Side-chain choices for a minibinder against a GFA family protein

This site on a GFA family protein from Pseudomonadota poses a mixed chemical problem. Exposed leucine, phenylalanine and methionine side chains share the surface with basic residues and open backbone groups, so a binder has to cover greasy patches while leaving polar atoms with partners. None of these binders has been made or assayed, and all structures and binding effects are predictions.

Target sequence: MVSLAITKHCPASNPLLRGTFRLTNARGQQQQETSMPTYRGACHCGAVTFRLMSDIAEPATCDCSLCRQRNALMTKAHEGALKMLGGGELLSVYEWNTHRAKHFFCSRCSIDTFHRKRAAPDHFGFNVFCLEDFDPASVAVRATEGIGMSAMDPNARTQWPGPREVGWRGTV

The starting 73-residue minibinder: QRYDSEDGARYDNLDGREIVLFLSGGKATFYTFEDDRAKPLVQLEPDEQQYDNLLKIAQNPELVLELIRAAQQ

Each mutant is compared with the template, meaning the best design up to that point.

What happens to predicted binding with Q59E is that it stays about the same. Binder Gln59, in helix 1, has no steady target contact, and the glutamate only grazes target Arg169. The pose shifts, but such a marginal pairing of charges seems to add little. The template keeps Gln59.

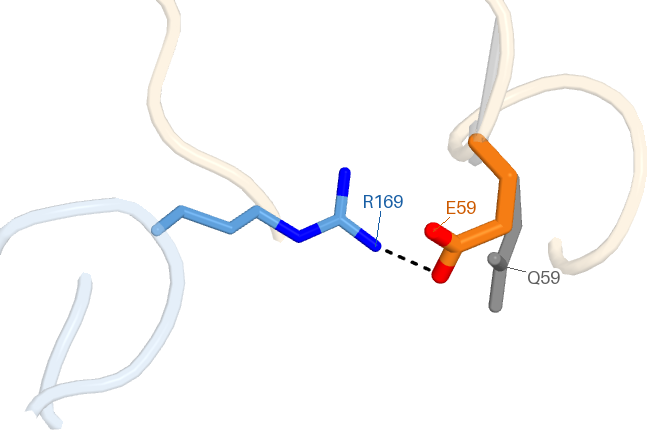
Q59E near target Arg169, with the old side chain in gray, the new one in orange and target residues in blue. The close-ups each come from a single predicted structure, whose polar contacts are dashed; some don't hold up in repeat predictions, and the text doesn't count them.

Where D7Y is made, the binder's modelled affinity climbs. Binder Asp7, in strand 1, sits near the like charge of target Asp122, whereas the tyrosine rests against target Pro161. The pose also shifts, letting binder Arg10 hydrogen-bond to the backbone of target Leu82. Lower repulsion, new packing and the shift are all possible causes, and this comparison cannot separate them. D7Y enters the template.

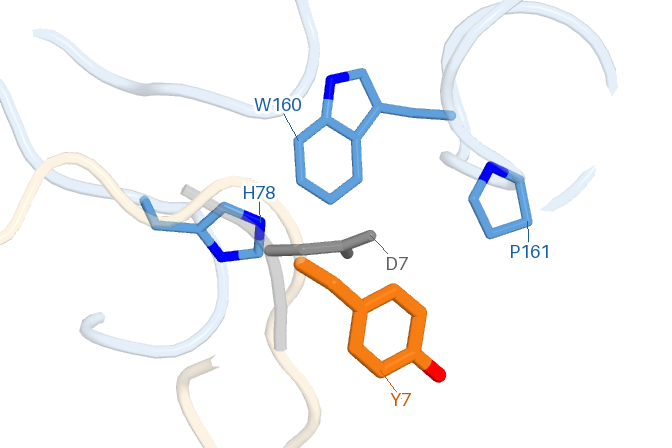
D7Y with target His78, Trp160 and Pro161.

For E6P, the predicted direction of binding is downward. Binder Glu6, in a loop, has no steady contact here, and proline only brushes target His78 and Asp122. Nearby, however, binder Gly8 loses its backbone hydrogen bond to target His78. Proline's constrained backbone may hold strand 1 out of position. The edit is dropped.

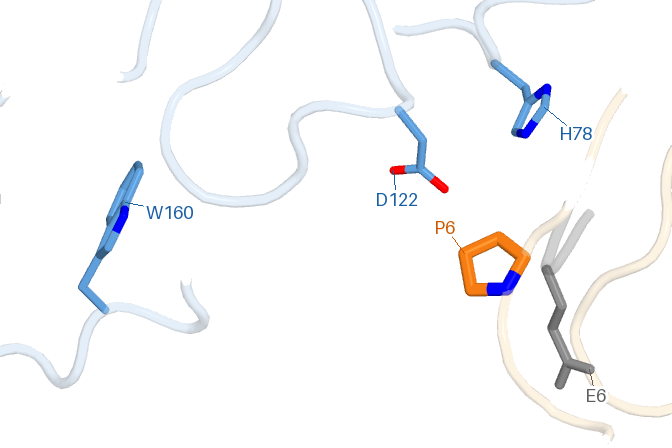
E6P with target His78, Asp122 and Trp160.

As far as computed binding goes, F33D is detrimental. Binder Phe33, in strand 3, lies against target Thr38, Arg51 and Met53. In a shifted pose, aspartate still touches Met53 and forms a salt bridge with Arg51, which probably cannot repay the loss of a broad nonpolar ring. Phe33 stays.

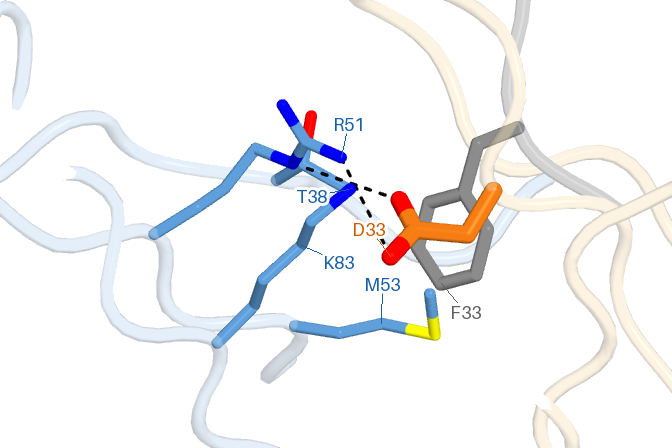
F33D with target Thr38, Arg51, Met53 and Lys83.

Applied to the template, Y7E is predicted to be neutral for binding. Binder position 7 gives up its packing against target Pro161 and again puts a negative charge near target Asp122. Neither that packing nor charge relief is therefore a sufficient explanation for the D7Y gain, and the contacts leave it unresolved. Tyr7 is retained.

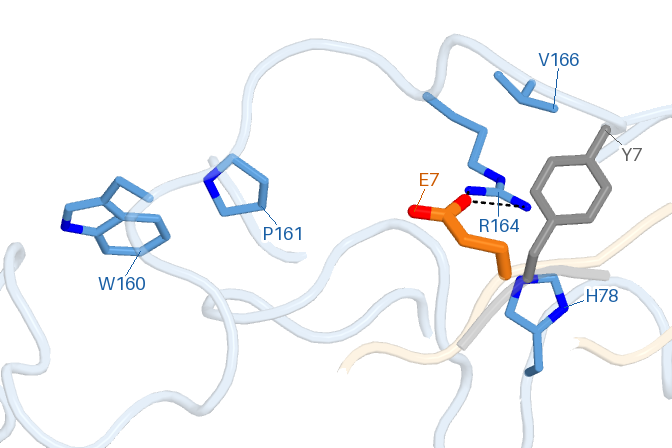
Y7E with target His78, Trp160, Pro161, Arg164 and Val166.

Once G8A is in the sequence, affinity is expected to be higher. Binder Gly8, in strand 1, offers only a backbone hydrogen bond to target His78. Alanine keeps it and also nestles against target His78 and Gly80. The pose adjusts, and binder Glu6 now contacts target Ala77 and His78. The methyl group plausibly fills a small gap while steadying the strand. G8A joins D7Y in the template.

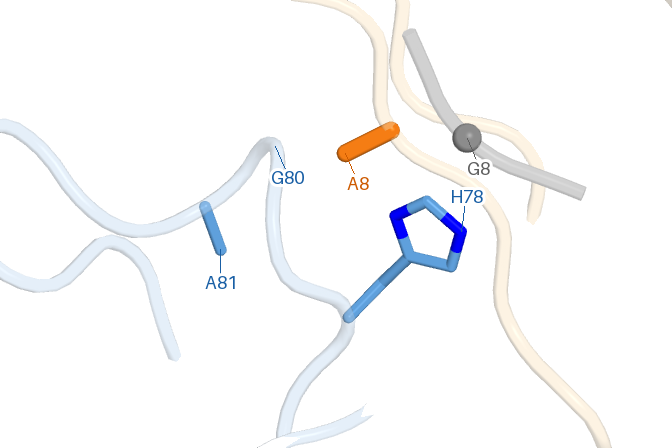
G8A with target His78, Gly80 and Ala81.

With Q43D, predicted binding essentially stays put. Binder Gln43, in strand 4, pairs backbone to backbone with target Thr24 and makes further hydrogen bonds to Thr24 and Asn25. Aspartate preserves the backbone pairing and a bond to Asn25, which may be why the shorter, charged side chain is tolerated. The template is unchanged.

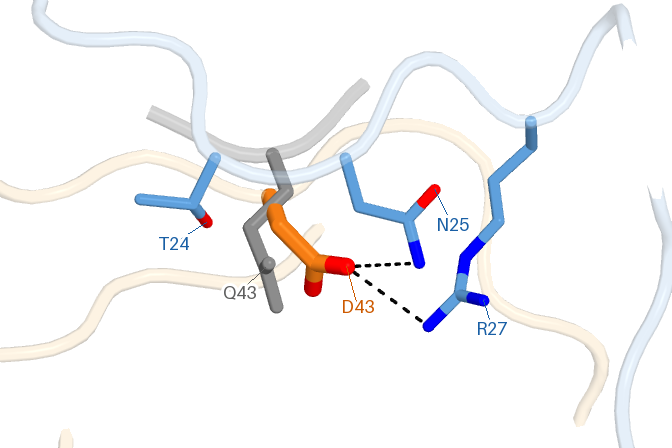
Q43D with target Thr24, Asn25 and Arg27.

Where A8R is made, modelled affinity falls sharply. Arginine keeps the contacts of binder Ala8, reaches target Ala81 and hydrogen-bonds to the backbone of target Met53. Meanwhile, binder Glu6 loses its packing against target Ala77 and its bond to the His78 backbone. A long, charged side chain likely crowds a space suited to a methyl group, despite touching more of the target. Ala8 stays.

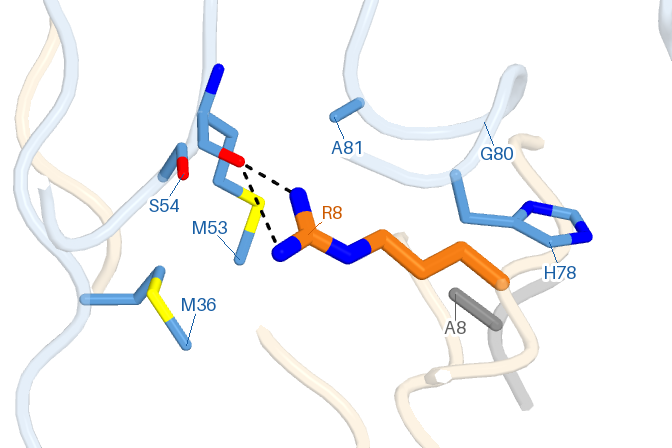
A8R with target Met36, Met53, Ser54, His78, Gly80 and Ala81.

For Q43Y, predicted binding moves in neither direction. The backbone pairing with target Thr24 survives, while the ring trades glutamine's other hydrogen bonds for packing against target Ala26 and Thr34. The pose shifts, and binder Glu45 lets go of target Arg22. Together with Q43D, this suggests that side-chain identity matters little here. The template keeps Gln43.

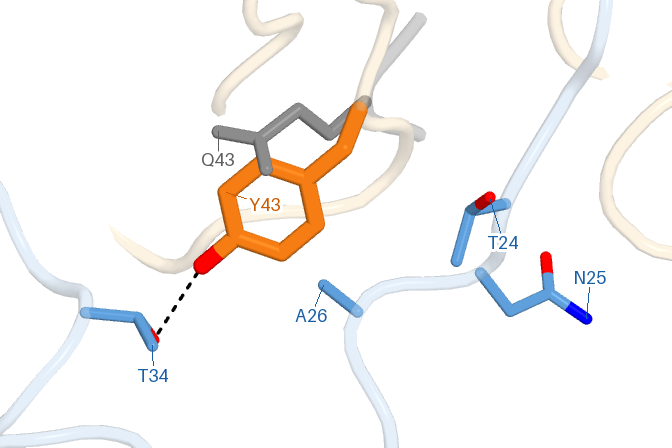
Q43Y with target Thr24, Asn25, Ala26 and Thr34.

As far as predicted binding goes, the combination of E18G, E45Y and Q50Y is severely detrimental. In the template, binder loop residue Glu18 forms salt bridges with target Arg51 and Lys83. Binder Glu45, in strand 4, pairs with target Arg22 through both backbone and charge, and binder Gln50, in helix 1, hydrogen-bonds to the backbone of target Thr20. The mutant cannot be placed reliably on the target, so its contacts are unknown. Losing several polar anchors could explain this, but no single edit can be blamed. None is kept.

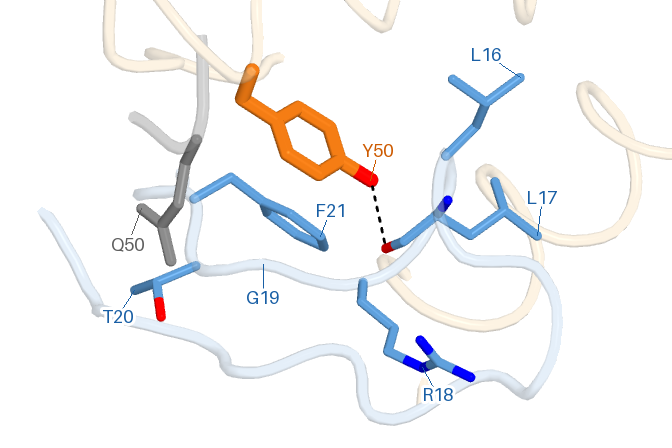
Q50Y with the target stretch from Leu16 to Phe21.

Applied to the template that now carries Ala8, F33D is predicted to be strongly detrimental. The ring's packing against target Arg51 and Met53 gives way to a lone salt bridge with Arg51, and binder Glu18 loses its own bridge to that arginine. The mutant seems to exchange one ion pair for another while sacrificing nonpolar contact. Phe33 stays again.

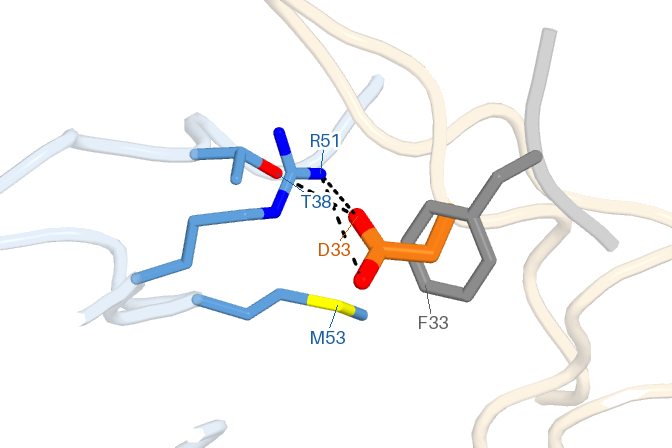
F33D with target Thr38, Arg51 and Met53.

Once S5D is in the sequence, expected affinity is about unchanged. Binder Ser5, in a loop, has no steady partner, and aspartate only skims target Arg157. The charges are complementary, but probably too loosely paired to matter. The edit is left out.

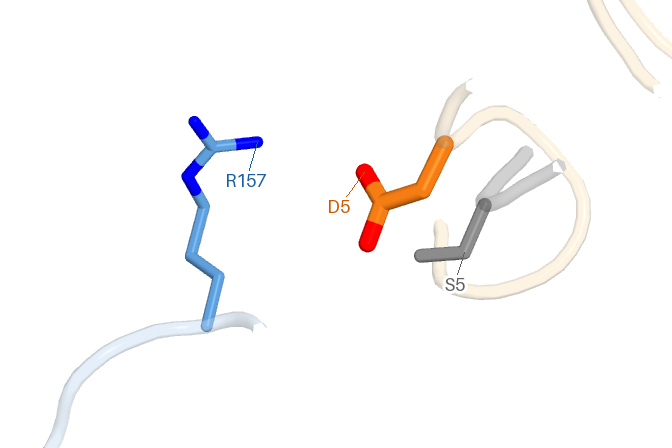
S5D with target Arg157.

What happens to computed binding with Y7R is that it holds roughly level. Like binder Tyr7, arginine lies against target His78, and it also reaches target Trp160. The pose shifts and binder Glu6 loses contacts with target Ala77 and His78, so gains and losses may cancel. Tyr7 remains, although either charge has now been tolerated in its place.

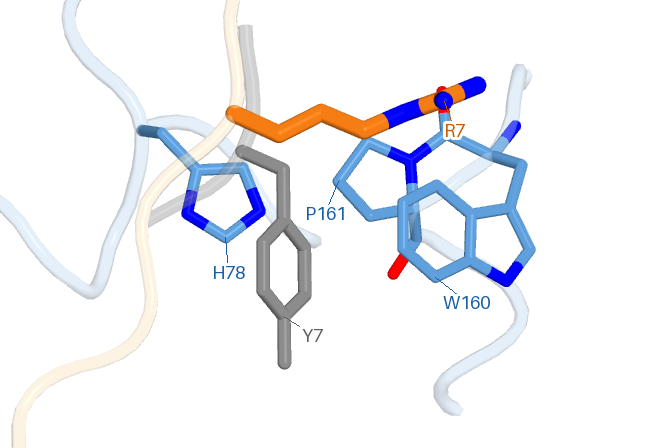
Y7R with target His78, Trp160 and Pro161.

Where E6I, Y7R and T29D are made together, predicted affinity drops. Binder Ile6 keeps a backbone hydrogen bond to target His123 but lacks glutamate's contacts with target Ala77 and His78. Binder Arg7 still touches His78, and binder position 29, in strand 3, has no steady contact before or after. E6I is a reasonable suspect, but Y7R alone loses similar contacts without penalty, and aspartate could weaken the strand. The cause remains open, and the set is discarded.

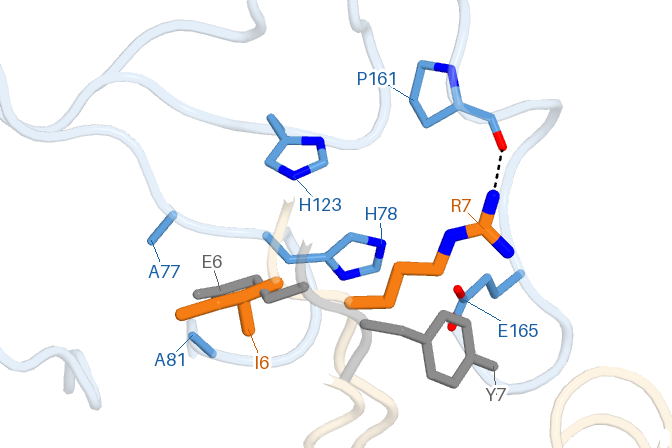
E6I and Y7R with target Ala77, His78, Ala81, His123, Pro161 and Glu165.

For V42K, L44E and P46V together, the predicted direction of binding is upward. In strand 4, binder Val42 hardly reaches target Leu23, whereas lysine hydrogen-bonds to target Asn25. Binder Leu44 lies against target Phe21 and Leu23, and glutamate keeps only the Phe21 contact, presumably through its methylene groups. In the following loop, binder Pro46 has no steady contact, while valine grazes Phe21. The pose shifts, bringing binder Leu54 and Ile57 onto target Thr20 and breaking the pairing of binder Gln43 with target Thr24. The gain belongs to the set as a whole, and all three edits are kept.

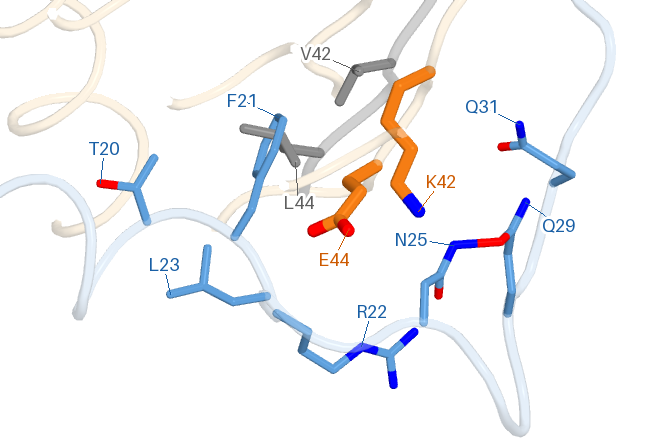
L44E and V42K with target Thr20, Phe21, Arg22, Leu23 and Asn25.

The best design overall carries D7Y, G8A, V42K, L44E and P46V. Its interface is modelled with confidence, and it is predicted to bind far better than the start.

Its sequence: QRYDSEYAARYDNLDGREIVLFLSGGKATFYTFEDDRAKPLKQEEVDEQQYDNLLKIAQNPELVLELIRAAQQ

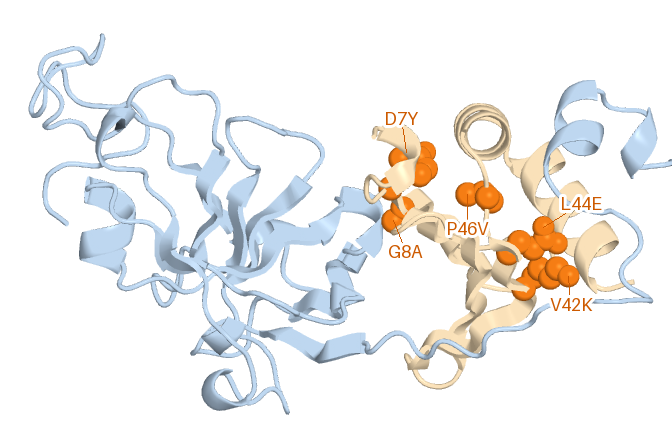
The whole final complex, with the target in pale blue, the binder in pale orange and side chains that differ from the start as orange spheres.

Against this target, the predictions favor a small side chain at binder position 8, where alanine outperforms both glycine and arginine beside target His78 and Gly80. They favor phenylalanine at binder position 33 over target Arg51 and Met53, with binder Val20, Phe22 and Tyr31 helping to cover target Met36 and Met53. Binder Glu18 and Asp36 supply acidic partners for the neighboring basic patch. On the helical side, binder Ile57, Leu63 and Leu67 cover the target's Leu16, Leu17 and Phe21 patch, and binder Gln50 bonds to the target backbone, though none of these is varied alone. Binder Lys42, Glu44 and Val46 are favored as a group.

Tyrosine is preferred over aspartate at binder position 7, but glutamate and arginine do about as well as tyrosine, and positions 5, 43 and 59 tolerate the substitutions tried. The predictions argue against proline at position 6, a bulky charged residue at 8, exchanging the ring at 33 for a salt bridge, and replacing Glu18, Glu45 and Gln50 all at once.